The target was ribosomal RNA large subunit methyltransferase E from Borreliaceae.

Target sequence: MNDEYSQKAKREGYLARSVYKLIEINEKFSLFSYGNVLDIGASPGSFSQYAYKKLKRGILVAVDINDIGLRHVDNFYFVKGDIFSDDTVFKINTLGPYSLVISDAAPRTTGNRLVDTSNSFNLSMRIIDLSLEVLIKKGNLLVKVFQGGDEIQIFKKFEKYFKFVKKIRPKAVRKNSFEIYFLGKSFGK

Starting nanobody, numbered sequentially along the chain: QVQLVESGGGVVQPGRSLRLSCAASGFTDDVYLMGWYRQAPGKQRELVASIRVITGAPNYADSVKGRFTISRDNSKNTMYLQMNSLKPEDTAVYYCATREFNKETNRGVPHWGQGTQVTVSS

Computed backbone of the complex, before any changes:
Amino acid sequence: MNDEYSQKAKREGYLARSVYKLIEINEKFSLFSYGNVLDIGASPGSFSQYAYKKLKRGILVAVDINDIGLRHVDNFYFVKGDIFSDDTVFKINTLGPYSLVISDAAPRTTGNRLVDTSNSFNLSMRIIDLSLEVLIKKGNLLVKVFQGGDEIQIFKKFEKYFKFVKKIRPKAVRKNSFEIYFLGKSFGK
Amino acid sequence: QVQLVESGGGVVQPGRSLRLSCAASGFTDDVYLMGWYRQAPGKQRELVASIRVITGAPNYADSVKGRFTISRDNSKNTMYLQMNSLKPEDTAVYYCATREFNKETNRGVPHWGQGTQVTVSS
Repeated sequence: MNDEYSQKAKREGYLARSVYKLIEINEKFSLFSYGNVLDIGASPGSFSQYAYKKLKRGILVAVDINDIGLRHVDNFYFVKGDIFSDDTVFKINTLGPYSLVISDAAPRTTGNRLVDTSNSFNLSMRIIDLSLEVLIKKGNLLVKVFQGGDEIQIFKKFEKYFKFVKKIRPKAVRKNSFEIYFLGKSFGK
Repeated sequence: QVQLVESGGGVVQPGRSLRLSCAASGFTDDVYLMGWYRQAPGKQRELVASIRVITGAPNYADSVKGRFTISRDNSKNTMYLQMNSLKPEDTAVYYCATREFNKETNRGVPHWGQGTQVTVSS
């Protein structure tokens, strides 16, 4: 698809247009502070490209089951693995903890709406549970969530653990997409 | 000086229970993870159980799920491991461990106790 954001991503050297969702959110809500950043479901790497530029005295760790389109550089680590795997979680914990966790991850679509909605919810819940395990006190969390009825449970979990919670639909989201982002700031209040 | 002092180890028969305690003090930063590790002779040290300080969420090794329970005193200076239905393969030195977040370096800093022996034999 050759829309304005896809063309902008090519011009600016980003691997995917999705980065402009993160840029917009960060400009409004100031996600990055001192410390380490974890990018969950990082492939192809656009969130990681931007996050690396925004690091403040920390490392960037990216995790994905698929390869990432980024070279190894100082203060960047890629964990190829499945976040449902104990081995992957061990590696993430060894490099942590983190002041920010970001995720643009989505499940593979099956074409069955009921199955795809359930898979999206299960993935989002796993990302959140892992994030709550690895965040420092006062850390921030940004997670893609698909609207489908179960997101209320997710939002209540954010309200339980974060001082500031927001549902965000960035301008770069495609018109017909059900995706939104949940932001939690200041973990452990 | 960070100090982690374990207690409650000993010799017990299979099927019996022990409760380990860890008194922790001397931290200058936030402790975010607390846990128990064990090391049997000739083996690597392995995670037994951990607890995430802010959420209270526990994590267990598969070999101890359903038998062991990790908990914290809400006064936050003591951690416990309740070990039920003990088996000979649970024989090991058990170490209390914490991870402290160092704000100056942005690193998780592990701290270890000296260990307490648990021996399960008839």

All structures and effects on binding described here were computed by a model, not measured.

## Variant 1

Mutating the binder's arginine 99 to threonine gave a large predicted loss against the starting design, the first incumbent. Arg99, in the CDR3 loop, had only grazed target Asn93 and Thr94, yet with threonine the model could not place the binder reliably. Arginine's reach or charge may have mattered more than those contacts suggested.

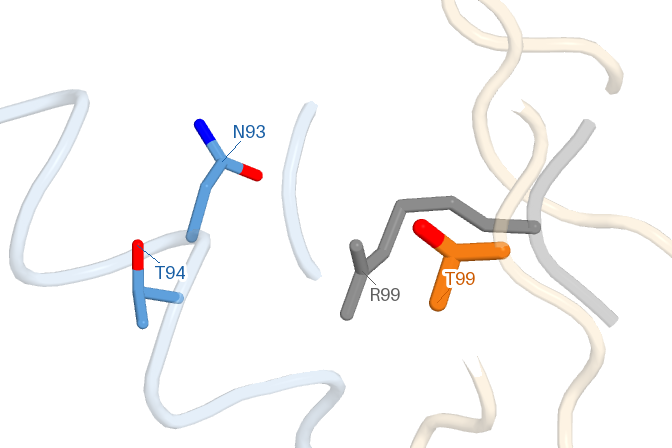
Arginine 99 (gray) to threonine (orange), with target Asn93 and Thr94 (blue). Throughout, dashed lines are the polar contacts of just the one model drawn; only those that persist from model to model count as bonds in the text.

## Variant 2

Together, tyrosine 32 to leucine, arginine 52 to glutamate and phenylalanine 101 to serine scored far below the incumbent. Tyr32 in CDR1 and Phe101 in CDR3 had rested against target Pro97, while Arg52 in CDR2 hydrogen-bonded to the backbone of target Leu132, Glu133 and Leu135. No dependable complex emerged. Losing the rings or placing an acid near Glu133 could each have contributed.

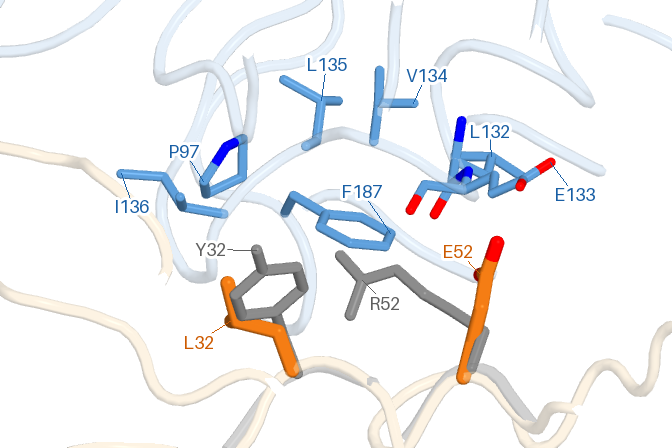
Arginine 52 to glutamate and tyrosine 32 to leucine, overlaid on the incumbent's pose near target Pro97 and Glu133.

## Variant 3

Isoleucine 54 to phenylalanine, phenylalanine 101 to methionine and asparagine 106 to histidine made binding much less likely, by the model. Ile54 in CDR2 had fitted against target Lys137 and Phe187, Phe101 against Pro97 and Ile136, and Asn106 in CDR3 against Gly35. The variant's placement was uncertain, and no single mutation could be blamed.

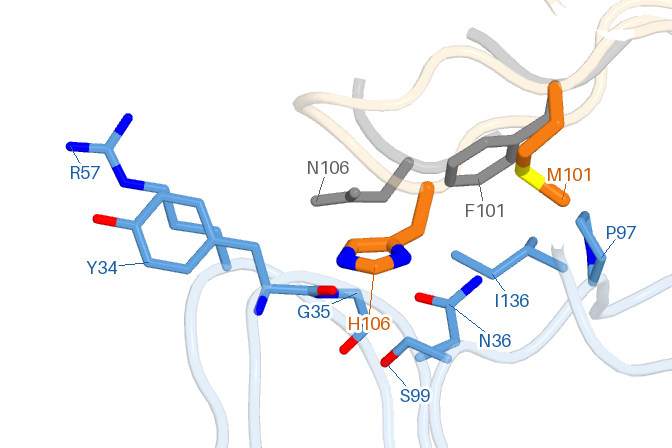
Asparagine 106 to histidine and phenylalanine 101 to methionine, overlaid on the incumbent's pose near target Gly35, Pro97 and Ile136.

## Variant 4

With tyrosine 32 to asparagine and isoleucine 54 to proline, the nanobody was expected to be a weaker binder. It had no well-defined position on the target. Both replacements offered less hydrophobic surface to target Pro97 or Phe187, and proline may also have distorted CDR2.

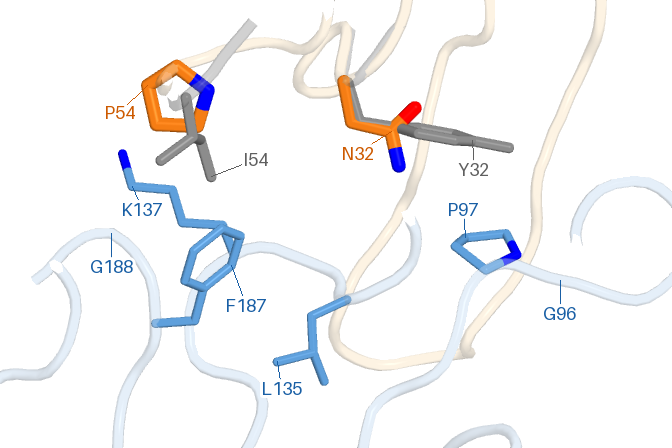
Isoleucine 54 to proline and tyrosine 32 to asparagine, overlaid on the incumbent's pose near target Pro97, Lys137 and Phe187.

## Variant 5

Arginine 99 to glycine scored far below the incumbent. Removing the side chain beside target Asn93 and Thr94 left the docking unresolved, as threonine had. Two different replacements giving the same result suggested that the cost lay in losing arginine itself.

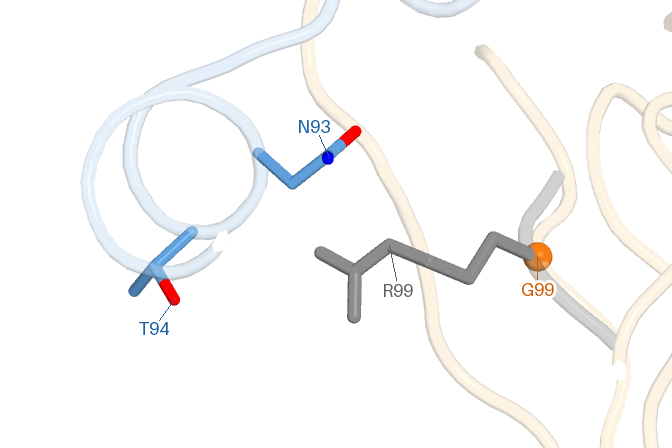
Arginine 99 to glycine, overlaid on the incumbent's pose near target Asn93 and Thr94.

## Variant 6

Aspartate 30 to glutamine, in CDR1, brought a predicted loss, and the starting design remained the incumbent. Asp30 had no persistent partner on the target, yet the variant could not be docked with confidence. The contacts did not explain this result.

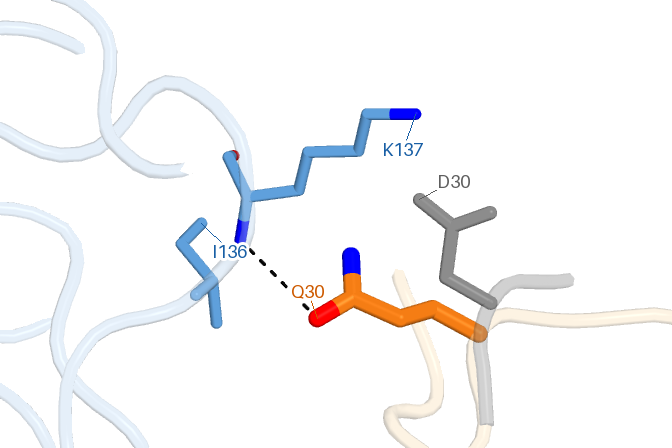
Aspartate 30 to glutamine, with target Ile136 and Lys137.

## Variant 7

Asparagine 106 to leucine brought a predicted gain and was carried forward. Asn106 had touched target Gly35 and hydrogen-bonded to the backbone of target Arg57. Leucine instead lay against both residues, keeping the backbone hydrogen bond to target Asn36 as the binder shifted. Nonpolar packing apparently served here at least as well as the polar contact, though the shift may also have contributed.

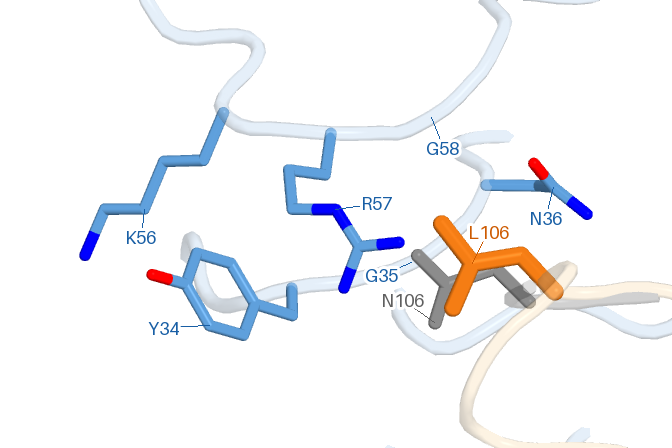
Asparagine 106 to leucine, with target Gly35, Asn36 and Arg57.

## Variant 8

Combining arginine 52 to asparagine with leucine 106 to serine was expected to give a much weaker binder. Asn52 hydrogen-bonded to the backbone of target Leu132 and Glu133 but lacked arginine's packing against Glu133, and Ser106 lost the packing against target Arg57. The binder moved, separating its Ile54 from target Gly188 and its Glu104 from target Arg57. A new hydrogen bond from binder Arg99 to the backbone of target Thr94 apparently did not compensate.

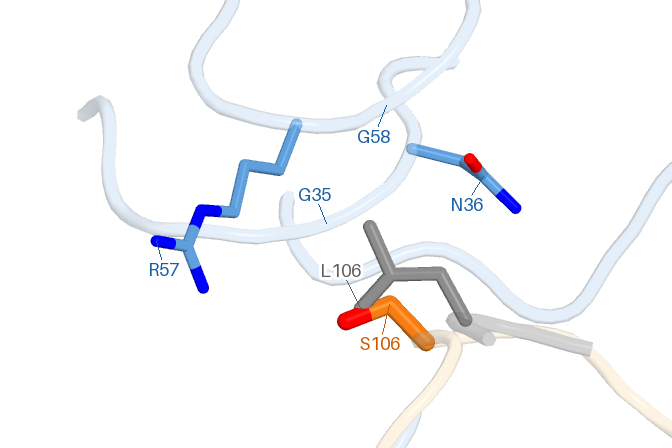
Leucine 106 to serine, with target Gly35, Asn36 and Arg57.

## Variant 9

The binder's alanine 57 to isoleucine, in CDR2, scored below the incumbent. Alanine had made no lasting contact, whereas isoleucine reached target Tyr161. However, binder Arg52 lost its hydrogen bond to the backbone of target Glu133, and Ile54 left target Gly188. In this setting, the added bulk may have unsettled the rest of the loop.

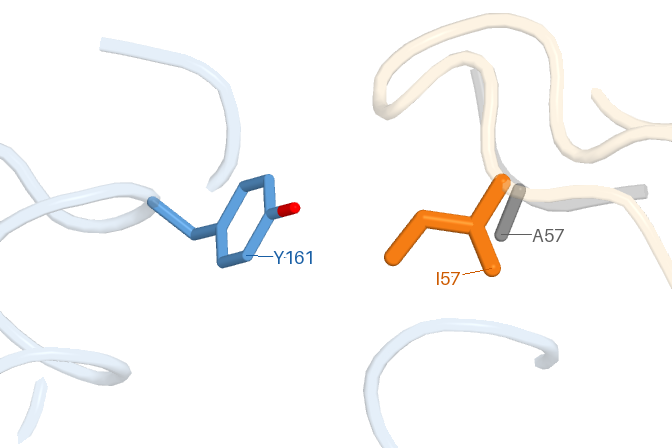
Alanine 57 to isoleucine, with target Tyr161.

## Variant 10

Tyrosine 32 to arginine with phenylalanine 101 to glutamate produced a large predicted loss. Both rings had covered target Pro97, with Phe101 also meeting Ile136, and the model found no convincing arrangement without them. Charged groups are costly to bury and probably suited this nonpolar patch poorly.

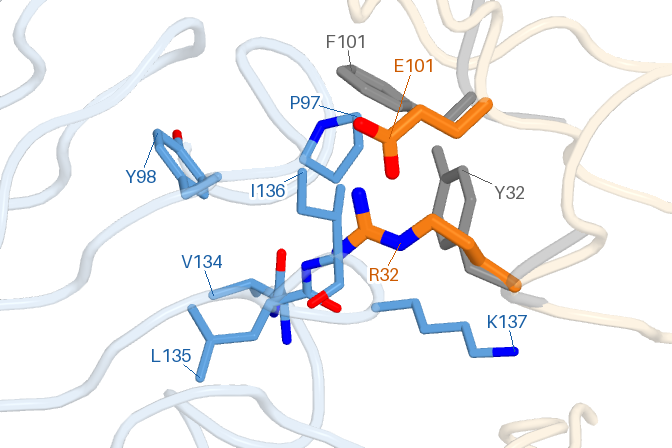
Tyrosine 32 to arginine and phenylalanine 101 to glutamate, overlaid on the incumbent's pose near target Pro97 and Ile136.

## Variant 11

A variant carrying tyrosine 32 to valine, phenylalanine 101 to tryptophan and arginine 107 to isoleucine was much less likely to bind, by the model. All three original residues had met target Pro97, Arg107 only lightly, and no reliable complex remained. Since every replacement was hydrophobic, the patch seemed to require a suitable shape as well.

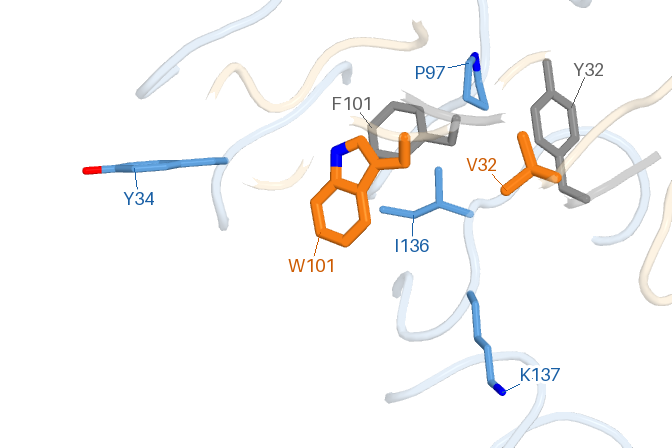
Phenylalanine 101 to tryptophan and tyrosine 32 to valine, with target Pro97 and Ile136.

## Variant 12

Arginine 52 to methionine with glycine 108 to leucine scored above the incumbent and replaced it. Met52 still lay against target Glu133 but gave up the hydrogen bond to its backbone, which binder Tyr32 now supplied. In CDR3, Gly108 had only brushed target Gly96 and Pro97, whereas leucine settled against Pro97. Either mutation could have produced the gain, but arginine was evidently dispensable at position 52.

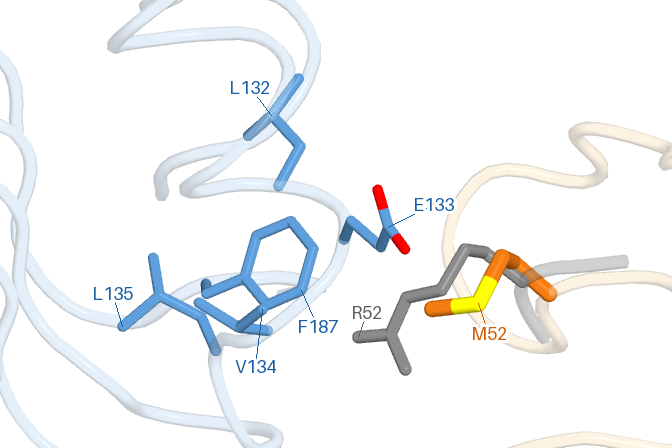
Arginine 52 to methionine, with target Leu132, Glu133 and Leu135.

## Variant 13

Aspartate 30 to tryptophan and leucine 106 to threonine led to a large predicted loss. In this incumbent, Asp30 contacted target Lys137, and Leu106 contacted target Gly35 and Arg57. The variant had no trustworthy placement. Exchanging an acid for a bulky ring beside lysine may have hurt, as may the polar, branched threonine.

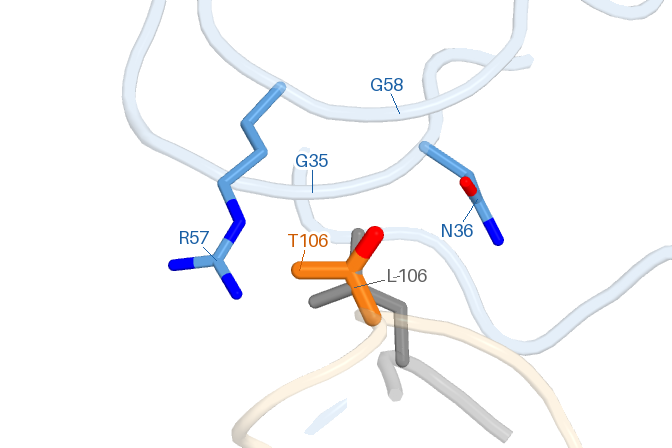
Leucine 106 to threonine, with target Gly35, Asn36 and Arg57.

## Variant 14

With methionine 52 to alanine, alanine 57 to isoleucine and leucine 108 to glycine, the nanobody was expected to be a stronger binder and became the incumbent. Ala52 only skimmed target Leu132 and Glu133, Ile57 met target Tyr161, and Gly108 formed a backbone-to-backbone hydrogen bond with target Gly96. Binder Leu33, Thr55 and Arg99 gained contacts with target Glu133, Leu132 and Asn93, respectively. Meanwhile, binder Tyr32, Ile54 and Leu106 lost theirs with Glu133, Gly188 and Gly35.

Ile57 alone had been unfavorable in variant 9, when position 52 held arginine. A small residue there may have made room for it, although no variant isolated that pairing.

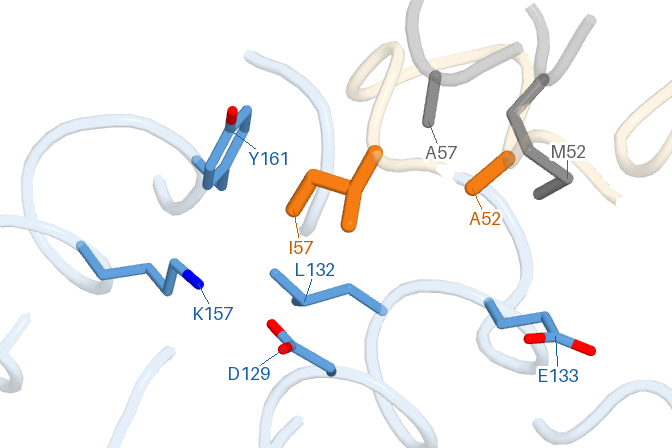
Methionine 52 to alanine and alanine 57 to isoleucine, with target Leu132, Glu133 and Tyr161.

## Variant 15

Alanine 52 to leucine, isoleucine 57 to tyrosine and glycine 108 to histidine together scored far below the incumbent. Each mutation added bulk, near target Glu133, Tyr161 and Gly96 respectively, and the model no longer settled on a binding mode. Crowding was a plausible cause, but position 52 had earlier accepted methionine and position 108 leucine, so any size limit probably depended on context.

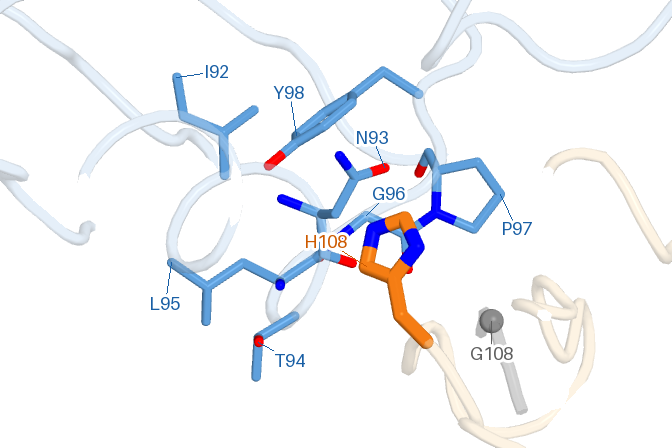
Glycine 108 to histidine, overlaid on the incumbent's pose near target Gly96 and Pro97.

## Variant 16

Serine 50 to lysine and leucine 106 to alanine yielded a predicted gain, and both were kept. Ser50 in CDR2 had scarcely reached target Glu133, whereas lysine lay along it and formed a salt bridge. Ala106 retained the backbone hydrogen bond to target Asn36, although both it and binder Glu104 lost contact with target Arg57. The charge pair was the likelier source of the gain, but neither mutation was tested alone.

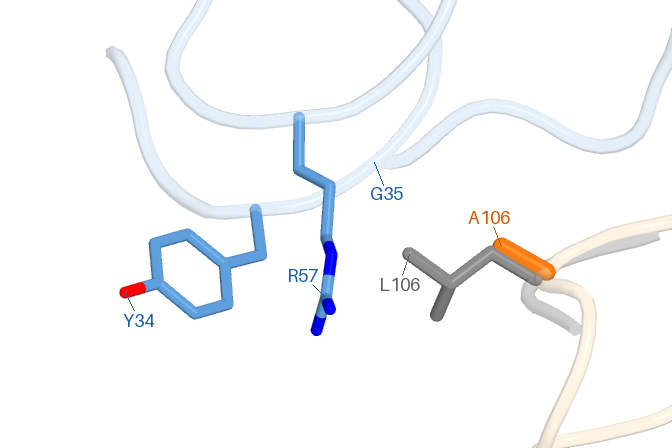
Leucine 106 to alanine, with target Tyr34, Gly35 and Arg57.

## The resulting design

Variant 16 ranked highest, scoring far above the start with a confidently predicted interface. Its net mutations were serine 50 to lysine, arginine 52 to alanine, alanine 57 to isoleucine and asparagine 106 to alanine.

Final sequence: QVQLVESGGGVVQPGRSLRLSCAASGFTDDVYLMGWYRQAPGKQRELVAKIAVITGIPNYADSVKGRFTISRDNSKNTMYLQMNSLKPEDTAVYYCATREFNKETARGVPHWGQGTQVTVSS

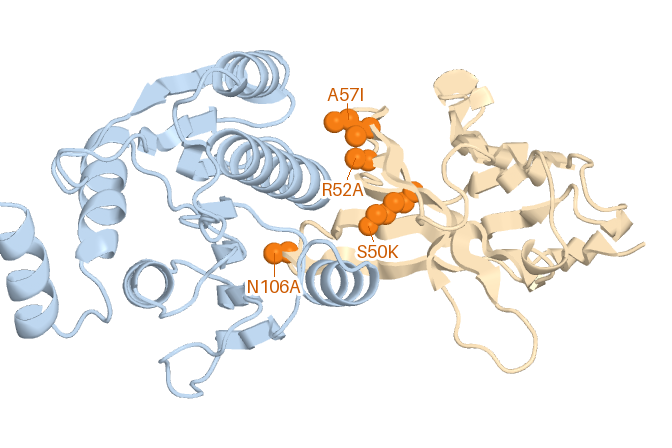
The final complex, with the target pale blue, the binder pale orange and side chains that differ from the start as orange spheres.

The predictions favored a binder that covered two largely nonpolar patches. Aromatic Tyr32 and Phe101 covered the one at target Pro97 and Ile136, while branched Ile54, Thr55 and Ile57 covered target Leu132, Tyr161 and Phe187. Ile57 was favorable only in designs that also had the small Ala52. Framework Tyr37 and Leu47 met target Phe90 and Asp86 but were never varied.

Among polar contacts, the model favored a long, positive side chain at position 50 for target Glu133, and arginine at 99 for the backbone of target Asn93. Positions 106 and 108 bonded through their backbones to target Asn36 and Gly96, with leucine or alanine suiting 106 and glycine sufficing at 108. The predictions argued against shortening Arg99 or changing Asp30 to glutamine. Less certainly, because the mutations came in groups, they also argued against replacing Tyr32, Ile54 or Phe101, placing serine or threonine at 106, or enlarging positions 52, 57 and 108 together.